# Fitting a minibinder to a DUF1330 protein

The surface covered on this target, a DUF1330 domain-containing protein from Pseudomonadota, spans an acidic loop, one side of a helix and parts of neighboring strands. It mixes charged side chains with a few aromatic and aliphatic ones. The binder is a helical protein of 94 residues.

Target sequence: MEAVNPTPEQLEQVLANTPKDQPVVMLNLLRFRDWAAYKDDEPELTGREAYKLYMQEAAECVKSVGAEVIWSGRSVGSLIAPPDESWDQVLLVRYPSIDAFMAMIESPDYKGIVRHRTAAVQDSRLVANLEG

Starting binder: SARAELEAALARYGVSPALQASFEHAFDLVDTGRDPERGARILARLFERRRGDRGAVEVLRWLFQRIRNSPNPKVRETGREVLPKAEAQLERLR

Computed backbone of the complex, before any changes:
Amino acid sequence: MEAVNPTPEQLEQVLANTPKDQPVVMLNLLRFRDWAAYKDDEPELTGREAYKLYMQEAAECVKSVGAEVIWSGRSVGSLIAPPDESWDQVLLVRYPSIDAFMAMIESPDYKGIVRHRTAAVQDSRLVANLEG
Amino acid sequence: SARAELEAALARYGVSPALQASFEHAFDLVDTGRDPERGARILARLFERRRGDRGAVEVLRWLFQRIRNSPNPKVRETGREVLPKAEAQLERLR
Repeated sequence: MEAVNPTPEQLEQVLANTPKDQPVVMLNLLRFRDWAAYKDDEPELTGREAYKLYMQEAAECVKSVGAEVIWSGRSVGSLIAPPDESWDQVLLVRYPSIDAFMAMIESPDYKGIVRHRTAAVQDSRLVANLEG
Repeated sequence: SARAELEAALARYGVSPALQASFEHAFDLVDTGRDPERGARILARLFERRRGDRGAVEVLRWLFQRIRNSPNPKVRETGREVLPKAEAQLERLR
């Protein structure tokens, strides 16, 4: 089952279960659409193009809450996974706290650009992790 | 390396950062062998969408010239089909 955007229920559970006084590292596994799927538009961009636009615009949002992309890589294959599972890119983004992450995704600036991510991504995982 | 050559071509022809990311992604799919047919489909569609962008078509000509010799028969066929179209398009854009 493909997943692109978090549900309110999953956000509430992660927020409730995550200590507020520790950094959180968000593991992003991303598989891009071949063609970006913007509402009401013919596809003009590949998914990868749309994701680049998202990251360019999201950079200030990430920085504004003290977050940082601490690792990124192009996926070359899954050695242990269910059949047919594949990823294009992996990102690790460190936030000073879960509240910093929530502040970012709820901000007007982020809400104004998240459509690019939704259009770009066919499937993803976003996993919150404590360091250590 | 082939990746470094692609990056040089992208810089030489002034391709936008978003389009550059897409070329690099499609090239990785082909070059690593992870999903070469998907990579070729993306490149062919980029040609159709970007045929008015001289810089993009220059990069695509380089890429199609490379993949027409692919060991994957479907990727090779795509390269052989689209390369003459890219060359003709560059003549039109002179």

Every structure here is a model, and every outcome is computed rather than measured. Each mutant is made from, and compared with, the parent, meaning the best design so far. All swaps are in the binder.

## Helix 3 and the loop before it

What does R34K+I42Y do to the starting design?

Result: Predicted affinity is much lower. In the parent, loop residue Arg34 rests on target Val76, hydrogen-bonds to the Trp87 backbone and forms a salt bridge with Asp88. Binder Ile42, in helix 3, lies against target Asp34. Lysine keeps the charge but offers fewer hydrogen bonds, while tyrosine adds bulk. The mutant cannot be placed reliably on the target, and neither swap can be blamed alone.

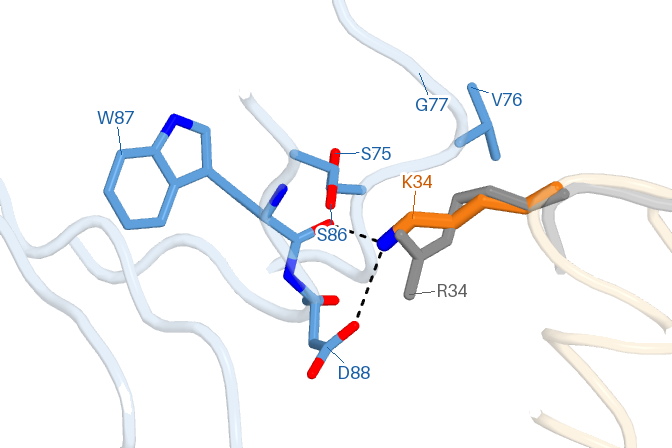
R34K near target Val76, Trp87 and Asp88, with the old side chain gray, the new one orange and target residues blue. Only one of the repeated predictions is pictured each time, with dashes for its possible hydrogen bonds; a bond that most other predictions lack is treated as absent in the text.

How does L46Y, further along helix 3, fare?

Result: The calculation strongly disfavors it. Binder Leu46 sits against target Thr46, and with tyrosine no dependable complex emerges. The long, rigid ring may not fit the space.

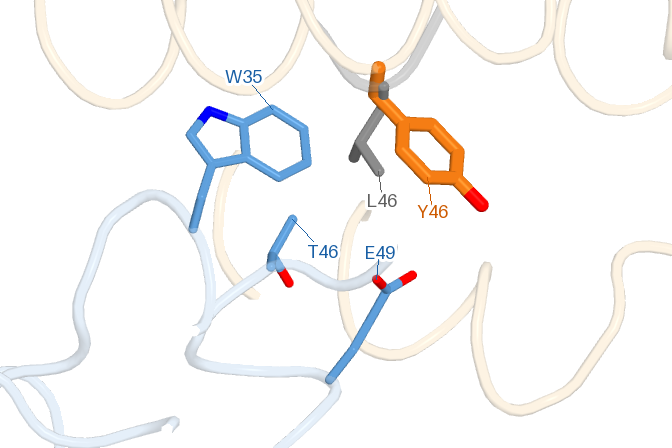
L46Y with target Trp35, Thr46 and Glu49.

What about L46I at the same position?

Result: Predicted affinity is about the same, and the parent stays. Isoleucine keeps the contact with target Thr46, while binder Arg49 gains one with target Trp35. A medium-sized aliphatic side chain seems sufficient here.

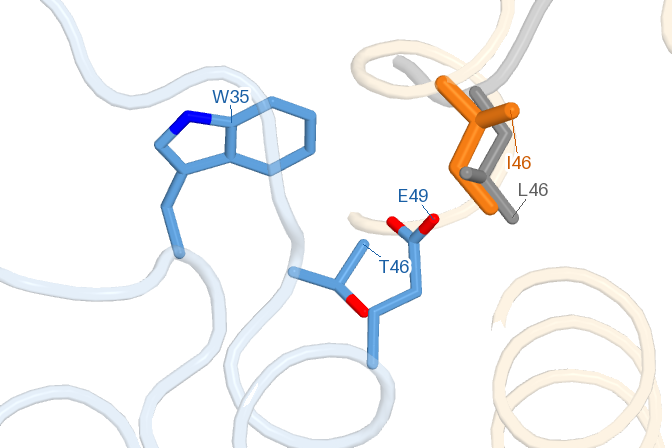
L46I with target Trp35, Thr46 and Glu49.

## Helix 2 and the region around target Phe32

What follows from F23L in helix 2?

Result: Predicted affinity is higher, and F23L is carried forward. Neither side chain makes a lasting contact with the target. Nearby, binder Ser22 now meets target Arg48 and binder His25 hydrogen-bonds to target Asp88, while binder Ile42 leaves target Asp34. The benefit is probably indirect, perhaps through how helix 2 settles.

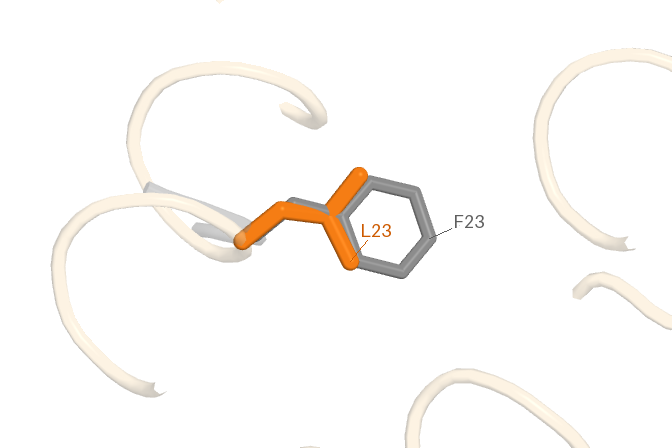
F23L, with no target residue close enough to draw.

How does the calculation treat R38V in helix 3?

Result: It is heavily disfavored. Binder Arg38 forms salt bridges with target Asp34 and Asp88 and hydrogen-bonds to the Phe32 backbone. A short, uncharged valine can supply none of this, which probably explains why no convincing binding arrangement is found.

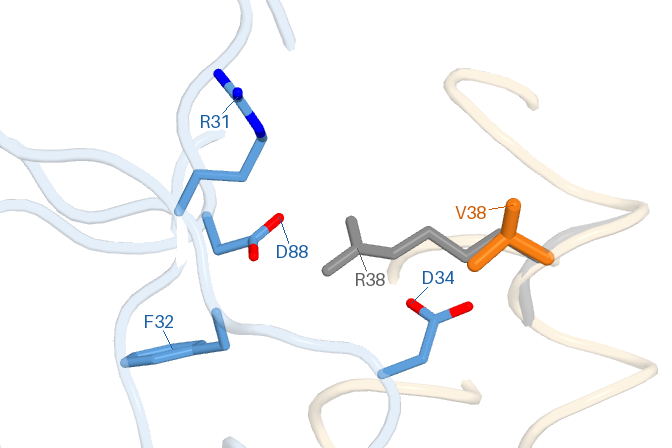
R38V laid onto the parent's pose, near target Phe32, Asp34 and Asp88.

What is the effect of H25F in helix 2?

Result: The calculation favors it, so it joins the parent. Like histidine, phenylalanine nestles against target Phe32, Arg48 and Asp88, although it gives up the hydrogen bond to Asp88. Binder Arg49 also gains a salt bridge with target Glu44. A nonpolar ring may suit the target's phenyl ring and arginine stem well enough to outweigh the lost bond.

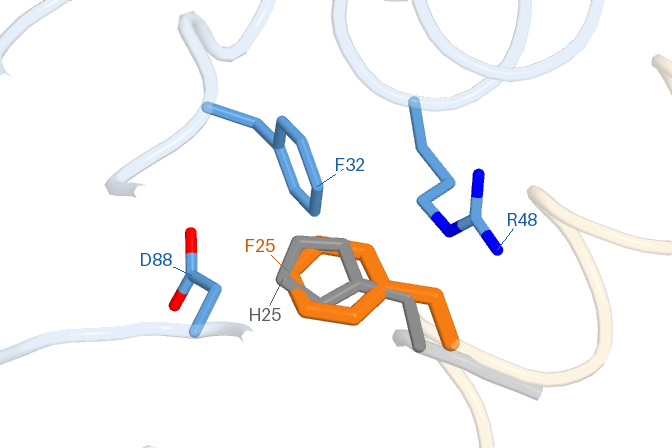
H25F with target Phe32, Arg48 and Asp88.

## Near the target's acidic side chains

What happens with L19S, early in helix 2?

Result: Predicted affinity drops sharply. Both leucine and serine only graze target Glu49, but their neighbors lose contacts: binder Ala18 with target Lys52 and Leu53, and binder Ala21 with target Arg48. In this parent, Leu19 may help position that end of the helix.

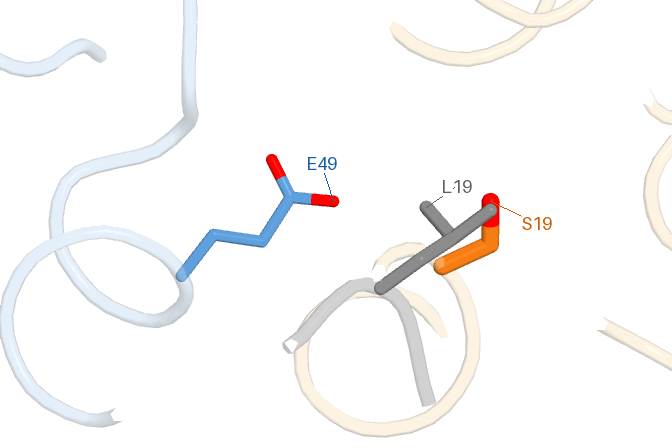
L19S beside target Glu49.

Where does L19M leave the design?

Result: Its predicted affinity is far below the parent's. Methionine is also hydrophobic and just brushes target Glu49, while binder Ser22 loses contact with target Arg48. That small change hardly explains so large a drop, but hydrophobicity alone appears insufficient.

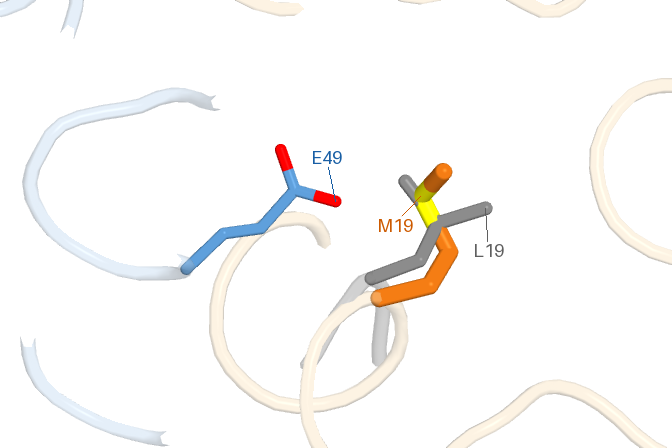
L19M beside target Glu49.

Back in helix 3, what does R38H do?

Result: The mutant is strongly disfavored by the calculation, and its position on the target is uncertain. Histidine can hydrogen-bond, but it is shorter than arginine and mostly neutral. Together with the valine mutant, this suggests that bridging target Asp34 and Asp88 takes reach and positive charge.

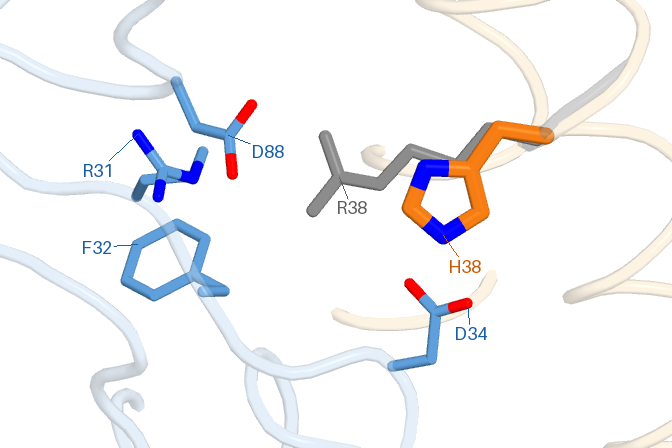
R38H laid onto the parent's pose, near target Phe32, Asp34 and Asp88.

How does L19D compare with the parent?

Result: Predicted affinity is much lower. Aspartate makes no stable target contact, and binder Ala18 and Ser22 lose contacts with the target helix, although binder Arg34 moves against target Asp88. Repulsion from target Glu49 may contribute. Since uncharged swaps here are also disfavored, however, disturbed seating of helix 2 is the likelier shared cause.

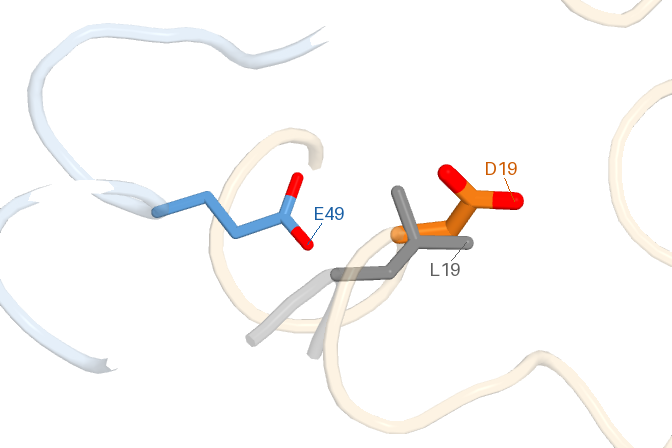
L19D beside target Glu49.

What comes of R49Q, late in helix 3?

Result: The calculation disfavors it by a wide margin. Binder Arg49 hydrogen-bonds to the backbone of target Pro43 and forms a salt bridge with Glu44. Glutamine instead touches target Trp35 and Glu44 and hydrogen-bonds to the latter, while binder Ser22 loses target Arg48. Neutral contacts seem a poor substitute for a positive charge beside this acidic loop.

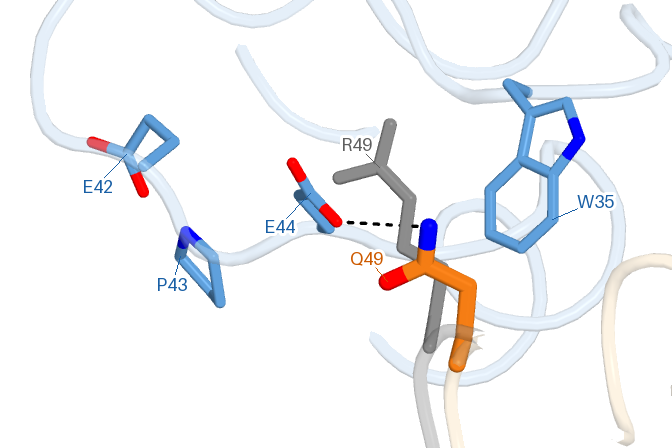
R49Q with target Trp35, Glu42, Pro43 and Glu44.

## Along the target's helix

What does S22R do in helix 2?

Result: Predicted affinity falls steeply. Binder Ser22 hydrogen-bonds to target Thr46 and tucks against Arg48 and Glu49. Arginine could in principle pair with the glutamate, but the mutant yields no trustworthy complex. The site is probably too tight, and target Arg48 may repel the added charge.

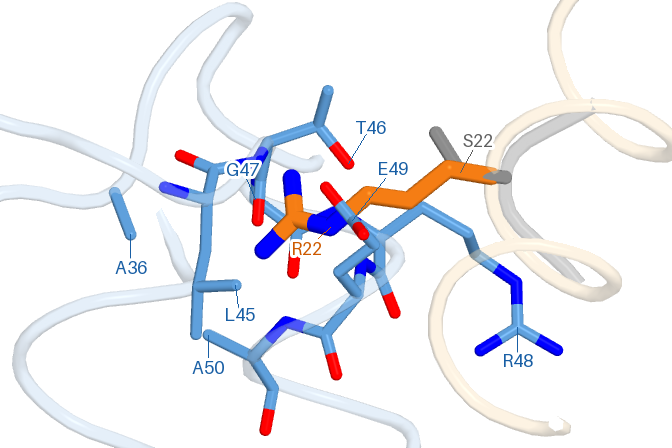
S22R laid onto the parent's pose, near target Thr46, Arg48 and Glu49.

How does the neighboring swap A21F fare?

Result: It is greatly disfavored by the calculation. Binder Ala21 lies against target Arg48 and Lys52, and the mutant has no well-defined placement. A ring in place of a methyl group may hold the two helices apart.

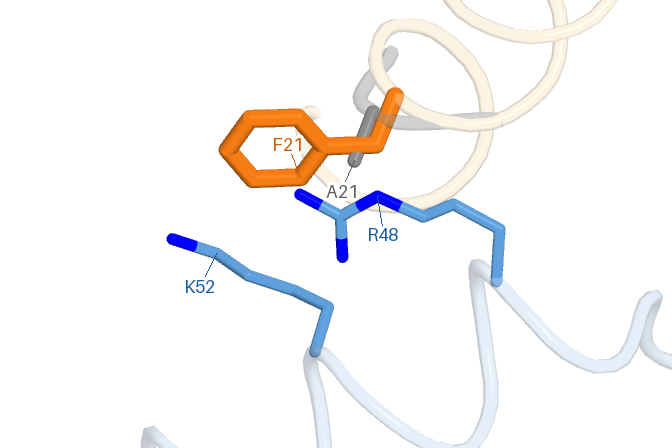
A21F with target Arg48 and Lys52.

What changes with F25W?

Result: Predicted affinity is lower. Tryptophan keeps the contacts with target Phe32, Arg48 and Asp88 and adds a hydrogen bond to Asp88. However, binder Ala18, Ala21 and Ser22 lose contact with target Leu53, Lys52 and Arg48, respectively. The larger ring may gain its bond at the expense of fit along helix 2.

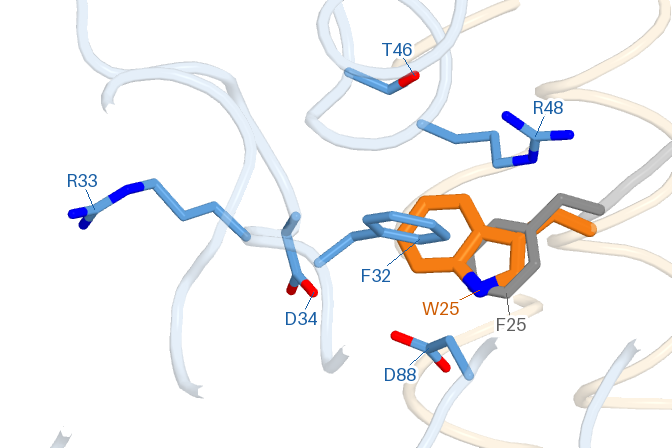
F25W with target Phe32, Arg48 and Asp88.

What is the outcome of A18L, near the start of helix 2?

Result: Predicted affinity is higher, and the swap is kept. Leucine touches the same target residues as alanine, Glu49, Lys52 and Leu53, while binder Ser22 loses target Arg48. The larger side chain plausibly covers more of the target's leucine and the carbon stems of its charged neighbors.

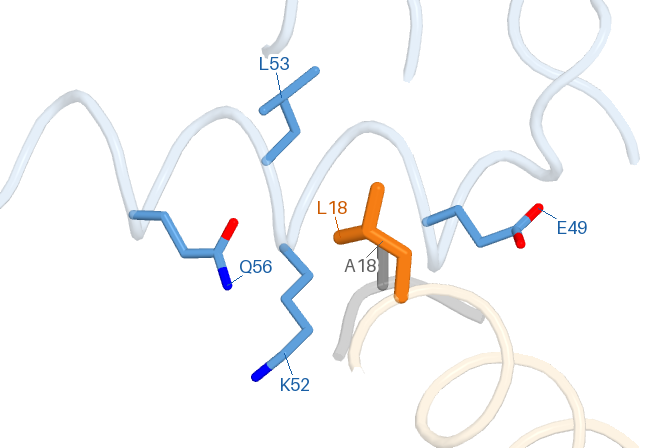
A18L with target Glu49, Lys52, Leu53 and Gln56.

How does L19S+A56V, pairing swaps in helices 2 and 4, turn out?

Result: The calculation favors the pair, and both swaps are kept. Binder position 19 still only grazes target Glu49, and position 56 has no consistent target contact before or after. Binder Ser22 shifts its hydrogen bond from target Thr46 to Glu49. L19S alone is strongly disfavored in the earlier parent, so Leu18, Val56 or both may change what position 19 tolerates. The contacts do not settle this, and neither swap can take sole credit.

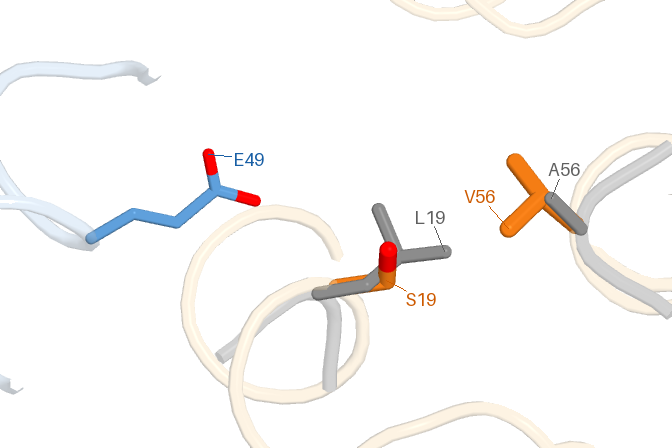
L19S+A56V, with target Glu49 drawn.

## The interface as a whole

The best design carries A18L+L19S+F23L+H25F+A56V. Its predicted affinity is much higher than that of the starting binder, and its interface is modelled with confidence.

Final binder: SARAELEAALARYGVSPLSQASLEFAFDLVDTGRDPERGARILARLFERRRGDRGVVEVLRWLFQRIRNSPNPKVRETGREVLPKAEAQLERLR

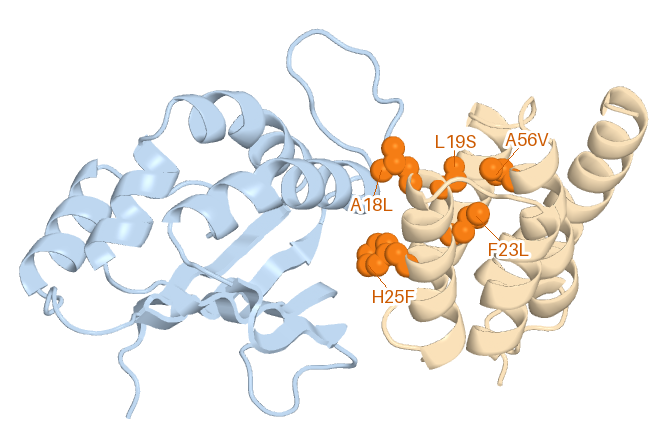
The final complex, with the target pale blue, the binder pale orange and side chains that differ from the start as orange spheres.

Along binder helix 2, the predictions favor side chains matched to the available space. These are leucine at 18 against target Leu53, small residues at 21 and 22 near target Arg48, and phenylalanine at 25 beside target Phe32, in preference to histidine or tryptophan.

Facing the target's acidic groups, they favor arginine at binder position 38, between target Asp34 and Asp88, and at 49, which in the final model pairs with target Glu42. Binder Arg34 also engages target Asp88, though it is never swapped alone. Binder position 46 accepts leucine or isoleucine.

The predictions argue against bulky replacements at binder positions 21, 22 and 46, and against trading those arginines for neutral residues. They also call for care at binder positions 19 and 23, which matter despite little target contact: leucine is favored at 23, while serine at 19 is favored only in the design that also has Leu18 and Val56.